# Minibinder design against the SPBc2 prophage-derived endonuclease YokF

Target sequence: MTSHIVVAVYLCAATCQPQQLRVWDGDSFLIGMKHGSERVRVLGLDTAEIDGKCSYEIQMAKKAKRRLAELANGQRIQILRNGKDKYGRTLARVLVNGNDVSQILINEGLARPWHGHREPWC

Starting binder: QNHITFANLQIVLAFFKKLKEALEKLSKKKQKKIVDEIKAMLVEFFKKNPVSNDDVMNEMRKILKLYSDALSADDIKEILMDAADMKLKVEEQ

Structure prediction before any mutation:
Amino acid sequence: MTSHIVVAVYLCAATCQPQQLRVWDGDSFLIGMKHGSERVRVLGLDTAEIDGKCSYEIQMAKKAKRRLAELANGQRIQILRNGKDKYGRTLARVLVNGNDVSQILINEGLARPWHGHREPWC
Amino acid sequence: QNHITFANLQIVLAFFKKLKEALEKLSKKKQKKIVDEIKAMLVEFFKKNPVSNDDVMNEMRKILKLYSDALSADDIKEILMDAADMKLKVEEQ
């Protein structure tokens, strides 16, 4: 199943507004429930892929996805946008109640910091 | 006899459009071979029982994983995100 996890958040910039996010995996989510929604890639992470080559990578990716959804659900989210990638996704730092989600996932062992090169997860 | 609905078909068309874009780096012969193989798998899938749009999404994901030598993980993610976007579009009133 190509499922995503839906979470309800408060997106905060000058003000906070209720919004839904669709968490696709541990470093990707969409803002809103309609087609054409903005796609966000979280900066700072070397993450396992849901469609990875081995069971370890797939399970780590599932854990990271669930954890990102748990961290965001019901919380105040800031999205600090910093460009787009070649697929048109917004590259961003994402803060949950002021805390960088990439640091949280890294500290919990669910992602690795980006060091300028990829290391295999298998 | 196949059981494809209009909604299923729209999702599949979006899938093939994005798949062909992801395969553009390959020779035309290899592009055609991969596209034809995937078409055949989906035709067989739709011959079985009526399927939900979620079932279609899951089958497309399983199929794409068979081509990990030709499609990067980001390619697969973007193909599936576009197909999921079409699924939302056809399921809206």

All structures and binding effects here are computed estimates, and confirming them would take experiments.

## Round 1: K65H+D74G

The starting binder is the first template, meaning the best design so far. Its K65 (helix 3) rests on target D51, while its D74 (helix 4) packs on target Y87 and pairs with R89, close to the like-charged E49. Following K65H+D74G, the binder is predicted to bind less tightly. H65 only grazes target D51, and G74 only grazes Y87. The lost salt bridge and glycine's poor helix propensity may contribute, though the two mutations cannot be separated.

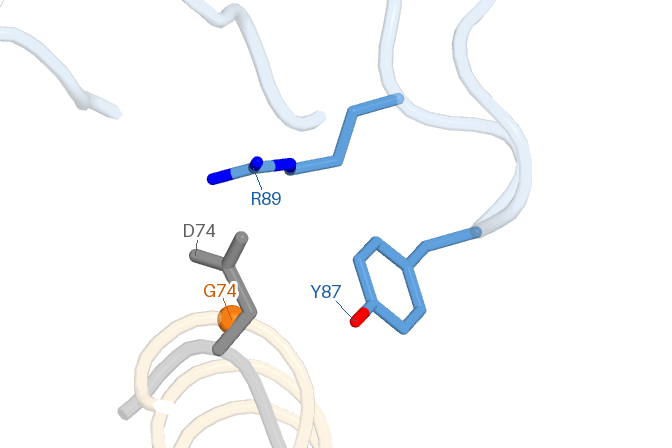
D74G near target Y87 and R89, with the old side chain in gray, the new one in orange and target residues in blue. Dashes in these pictures mark polar contacts in a single prediction; the discussion ignores those that don't recur across predictions.

## Round 2: K89Y

Binder K89, late in helix 4, lies against target H35. With K89Y in place, the binder roughly matches the template in predicted affinity, and the template stays. Tyrosine keeps the contact, and binder D85 adds a hydrogen bond to the same histidine. Packing here apparently needs no positive charge.

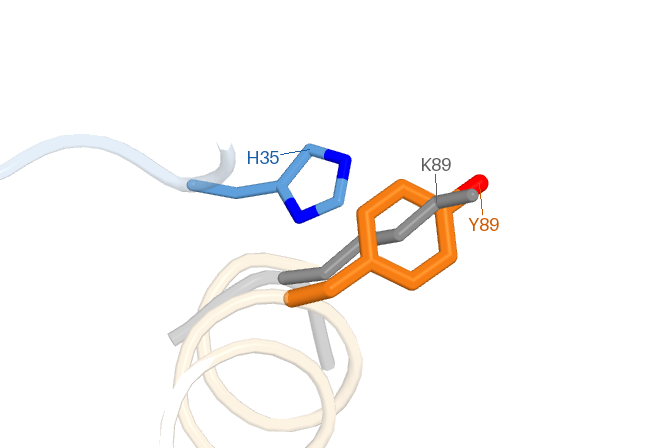
K89Y beside target H35.

## Round 3: V12M+N58S+L88F+K89E

Binder V12 has no steady target contact, and N58 brushes target T2. Binder L88 packs on target K34 and H35, and binder K89 on H35. Once these mutations are made, the binder is expected to grip far more loosely than the template. No reliable pose emerges, so the loss cannot be traced to a particular mutation.

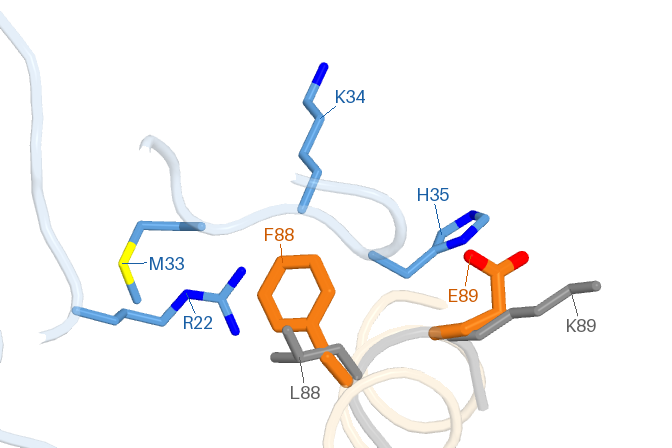
L88F+K89E overlaid on the template's pose, with target R22, M33, K34 and H35.

## Round 4: K77E

Binder K77 (helix 4) packs on target W24, forms salt bridges with D25, D27 and E49, and hydrogen-bonds to S28, with target R89 nearby. K77E greatly weakens predicted affinity, leaving the binder without a dependable placement. The likely cause is charge reversal: glutamate would face a cluster of carboxylates that lysine complements.

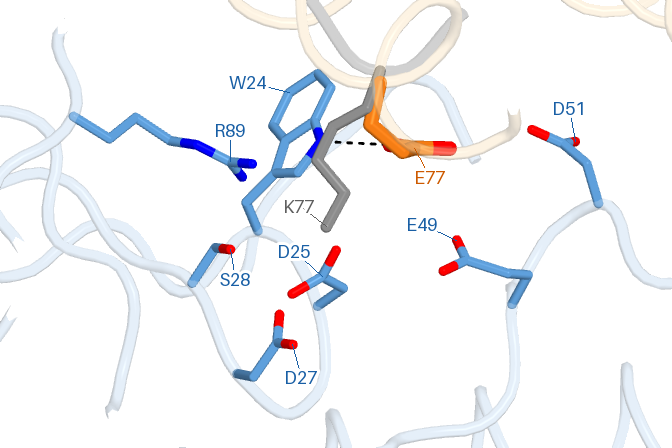
K77E among target W24, D25, D27, S28, E49, D51 and R89.

## Round 5: N58W

Binder N58 (helix 3) makes only glancing contact with target T2. Given N58W, predicted binding drops. Tryptophan packs on target M1, and binder L88 picks up target R22, so the contacts do not explain the drop. A large ring may gain little from leaning on a potentially mobile chain end.

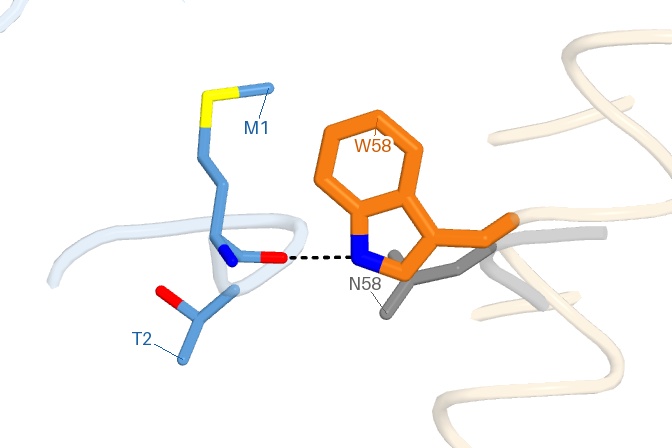
N58W beside target M1 and T2.

## Round 6: K29E+S68R

Neither binder K29 (helix 2) nor S68 (helix 3) touches the target steadily. By the model's reckoning, this variant is a stronger binder, and it becomes the template. E29 makes no steady contact either, but R68 hydrogen-bonds to the backbone of target D51 and G52. Arginine's reach to this loop is a plausible explanation, although neither mutation is tested alone.

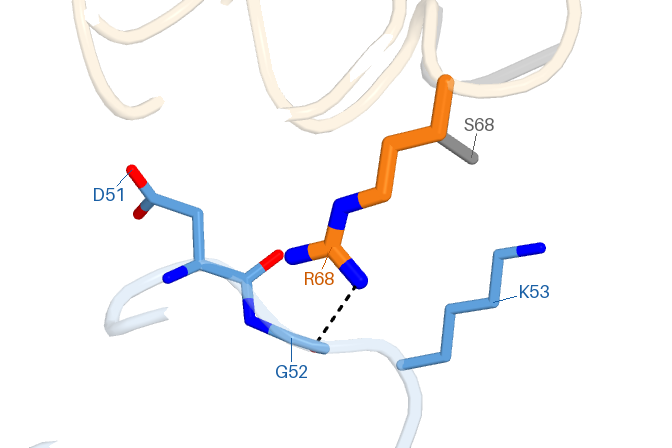
S68R with target D51, G52 and K53.

## Round 7: L80F+E92S

In helix 4, binder L80 skims target W24 and D51, and binder E92 hydrogen-bonds to target H35. Following L80F+E92S, the binder is predicted to bind much less tightly. F80 packs on target W24 and binder M81 gains target L30, but S92 loses contact. The missing hydrogen bond may matter, yet the contacts hardly account for so large a fall.

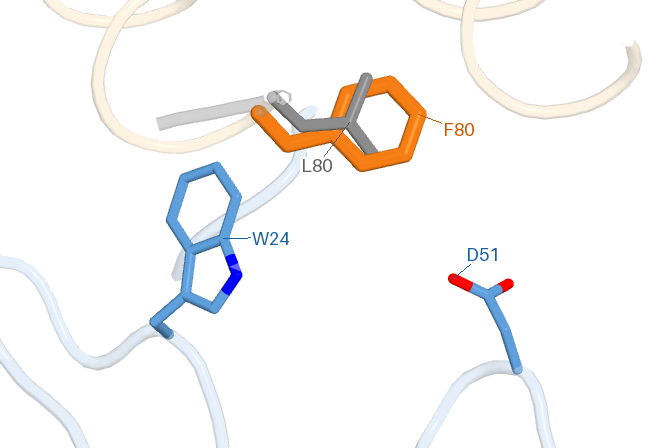
L80F near target W24 and D51.

## Round 8: D82T

Binder D82 (helix 4) forms a salt bridge with target R39. With D82T in place, the binder about equals the template in the model and is not adopted. Threonine hydrogen-bonds to target R39, while binder D75 gains a salt bridge to target K86. A neutral polar partner seems sufficient at position 82.

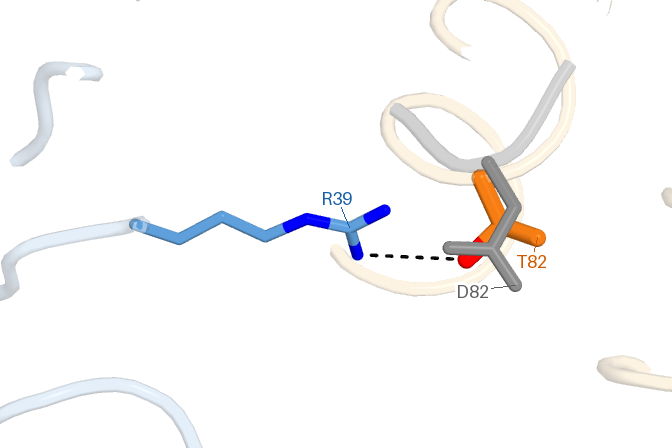
D82T beside target R39.

## Round 9: D74F+D85N

Binder D74 now pairs with target R89 and R118, packs on Y87 and sits near E49. Binder D85 rests on target H35 and hydrogen-bonds to the G36 backbone. Once D74F+D85N is made, the predicted grip is far looser, and no trustworthy pose remains. Removing both acids from a face that meets several target arginines may be the cause, with the share of each unknown.

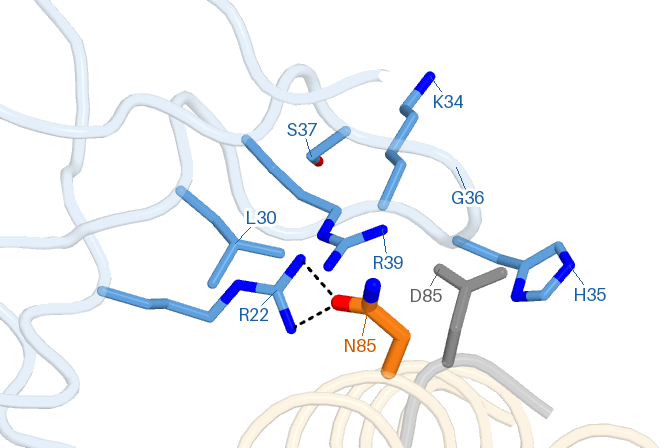
D85N with target R22, L30, K34, H35, G36, S37 and R39.

## Round 10: A84H

Binder A84 (helix 4) sits against target W24. A84H leaves predicted affinity about where it is, and the template is unchanged. Histidine packs on the same tryptophan, suggesting room for a larger side chain but little to gain from it.

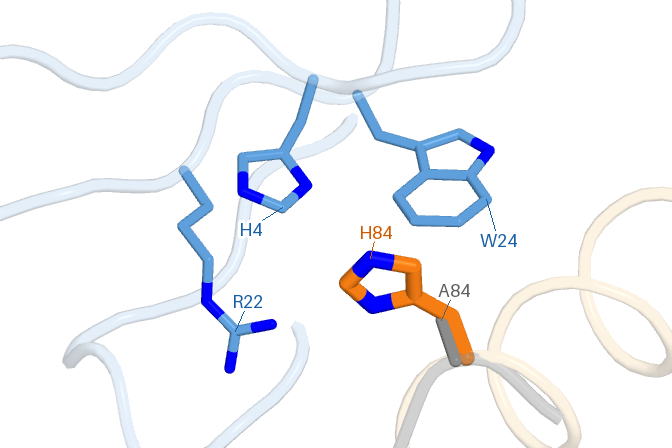
A84H near target H4, R22 and W24.

## Round 11: E78A

Binder E78 (helix 4) forms salt bridges with target R39 and R89 and packs on Y87 and R89. Given E78A, predicted binding rises, and the mutation is carried forward. Alanine keeps only the contact with target Y87, but binder K18 and E21 now also pack on that ring, and binder D74 pairs with target R41. The small side chain probably lets helix 1 settle against the tyrosine, outweighing the lost salt bridges.

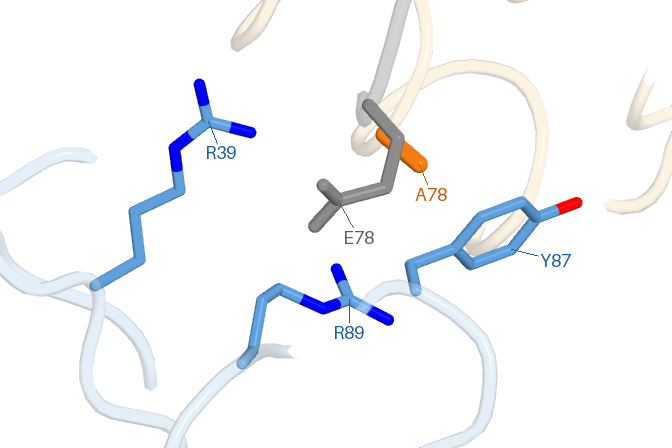
E78A with target R39, Y87 and R89.

## Round 12: K77R

Binder K77 lies on target W24, pairs with D25 and D27, and hydrogen-bonds to S28, near R89. By the model's reckoning, the K77R variant is a weaker binder than the template. Arginine preserves the salt bridges and hydrogen bond, but packs on target D25 and S28 instead of W24 and comes close to R41 as well as R89. Taken with K77E, this suggests that the site needs both positive charge and lysine's slimmer shape.

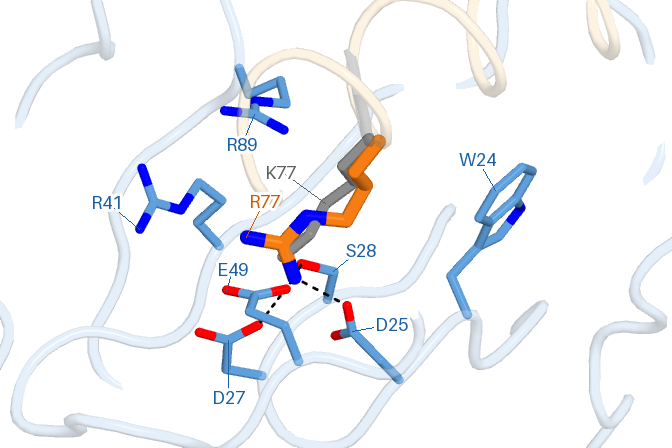
K77R among target W24, D25, D27, S28, R41, E49 and R89.

## Round 13: K18R+M41K+N49G+V51A

Binder K18 (helix 1) packs on target Y87. Binder M41 (helix 2) and the binder's loop residues N49 and V51 have no steady target contact. Following these mutations, the binder is predicted to bind more tightly, and all four enter the template. R18 stays on target Y87 despite nearby R39, and binder D75 packs on the ring while E21 leaves it. The other mutated positions remain off the interface. Better packing on the tyrosine or a better-supported fold could be responsible.

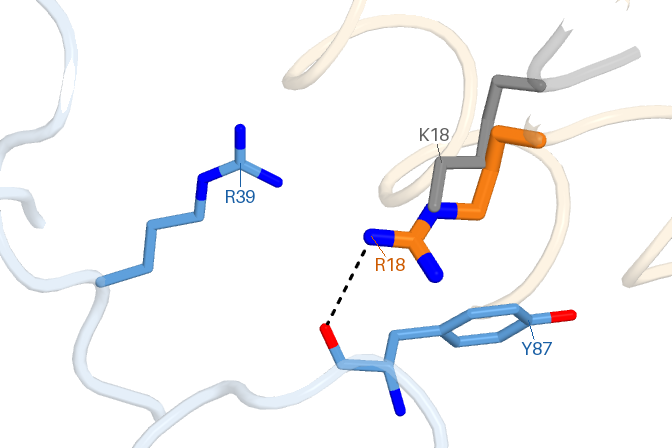
K18R near target R39 and Y87.

## Round 14: R61Y+K65H+D82E+A84W

Binder R61 and K65 both pack on target D51, R61 with a salt bridge. Binder D82 pairs with target R39, and binder A84 touches target W24. With these mutations in place, the binder underperforms the template in predicted binding. Y61 shifts to target M1, and H65 hydrogen-bonds to target D51. E82 keeps its salt bridge, while W84 spreads over target H4, R22 and W24. Reduced positive charge around target D51 is a possible cause, and would also fit round 1.

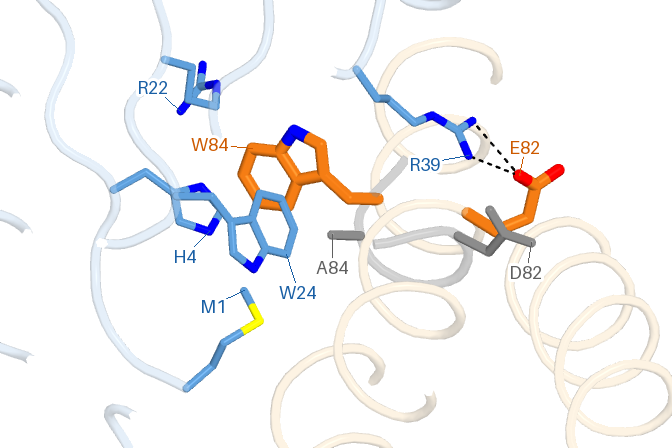
A84W+D82E with target M1, H4, R22, W24 and R39.

## Round 15: D75S+L88F

Binder D75 (helix 4) pairs with target K86 and both packs on and hydrogen-bonds to Y87. Binder L88 rests on target K34 and H35. Once D75S+L88F is made, the binder is expected to hold on far more loosely. S75 scarcely reaches target Y87, and F88 trades target H35 for R22 and M33. Binder R18 also leaves target Y87, and binder D74 loses target R41. Either mutation could disturb the seating of helix 4.

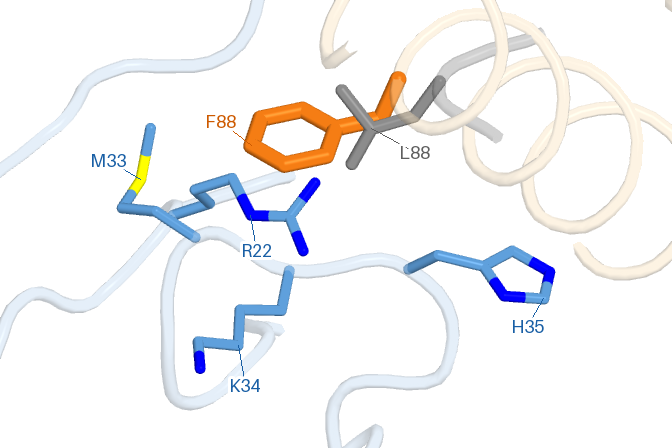
L88F beside target R22, M33, K34 and H35.

## Round 16: R68I+M81S

Binder R68 hydrogen-bonds to the target D51 backbone, and binder M81 (helix 4) packs on target W24 and R39. This pair sharply weakens predicted affinity, and the model cannot place the binder with confidence. Isoleucine's side chain cannot donate a hydrogen bond, and serine is too short to replace methionine's nonpolar surface, so both may contribute.

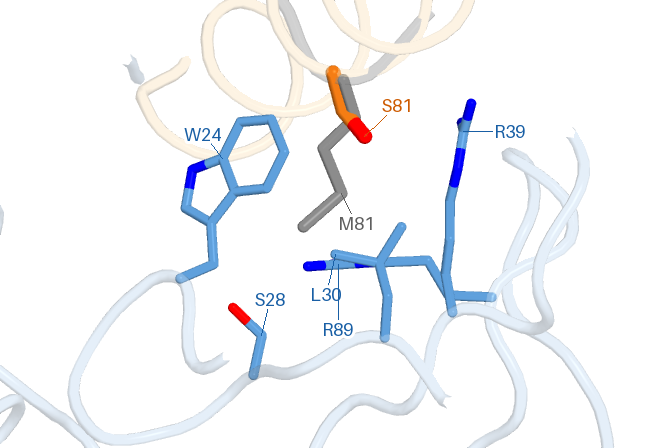
M81S with target W24, S28, L30, R39 and R89.

## Round 17: N8Q

Binder N8 (helix 1) has no steady contact with the target. Given N8Q, predicted binding stays about level, and the template is retained. Glutamine also stays off the interface, as might be expected of so conservative a swap. Elsewhere, binder R68 adds packing on target K53.

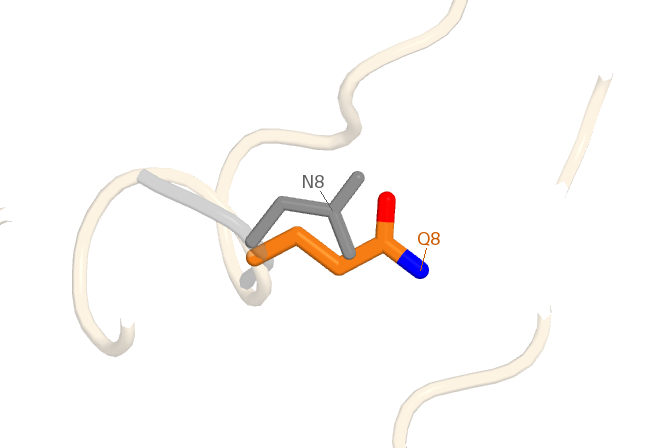
N8Q, with no target residue close enough to be drawn.

## Round 18: D54N+L80Y+A84V+L88V

Binder D54 (helix 3) packs on target M1. Binder L80 grazes target W24, binder A84 rests on it, and binder L88 meets target K34 and H35. By the model's reckoning, this variant binds about as well as the template, which stays. N54 loses contact, Y80 packs on target W24, V84 brushes target H4 and R22, and V88 keeps leucine's partners. Gains and losses may cancel, but an aromatic at position 80 appears tolerable in this combination.

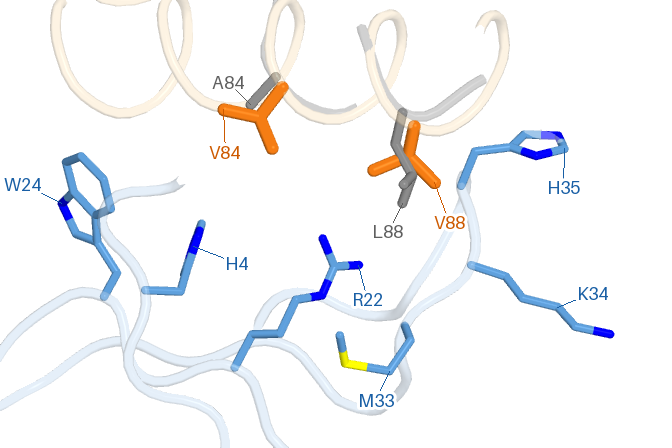
L88V+A84V with target H4, R22, W24, M33, K34 and H35.

## Round 19: R18K+L88R

Binder R18 packs on target Y87 near R39, and binder L88 lies on target K34 and H35. Following R18K+L88R, the binder is predicted to bind less tightly. K18 still meets target Y87. R88 keeps leucine's partners, adds packing on target R22 and M33, and hydrogen-bonds to the M33 backbone. Repulsion from target R22 may offset these additions, though the return to lysine at position 18 could also cost affinity in the model.

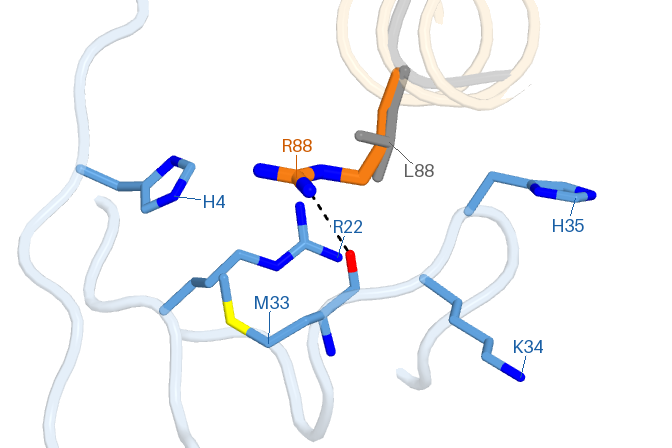
L88R near target H4, R22, M33, K34 and H35.

## Final design

The best design is the template from round 13, carrying K18R+K29E+M41K+N49G+V51A+S68R+E78A. It is predicted to bind far better than the starting binder, with a confidently modelled interface.

Final binder: QNHITFANLQIVLAFFKRLKEALEKLSKEKQKKIVDEIKAKLVEFFKKGPASNDDVMNEMRKILKLYRDALSADDIKAILMDAADMKLKVEEQ

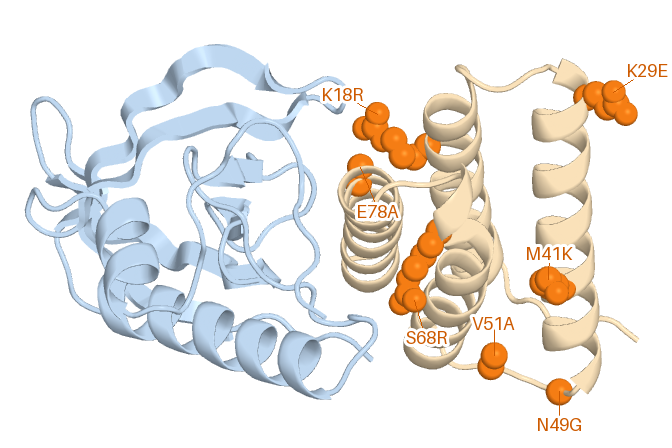
The final complex, with the target in pale blue, the binder in pale orange and side chains that differ from the start as orange spheres.

## What the predictions favor against YokF

Binder helix 4 carries most of the interface. Single mutations give the clearest guidance: lysine at position 77, lying on target W24 and pairing with D25 and D27, and a small alanine at 78 beside target Y87. Binder positions 82, 84 and 89 are more permissive, accepting threonine, histidine and tyrosine respectively.

The remaining preferences rest on combined mutations and are less certain. The predictions favor binder acids at 74 and 75, facing target R41, R89 and K86, and aspartate at 85 by the target's H35 loop. They favor methionine at 81 against target W24 and R39, and an aliphatic residue at 88 against target K34 and H35. On helix 3, basic side chains at 61, 65 and 68 suit target D51 and its backbone, while on helix 1, arginine at 18 packs on target Y87.

The predictions argue against glutamate or arginine at binder position 77 and tryptophan at 58. Histidine at 65 and phenylalanine or arginine at 88 also call for caution, since they appear only in variants with weaker modelled binding. Extra contacts alone are a poor guide, as several bulky substitutions touch more of the target without improving the prediction.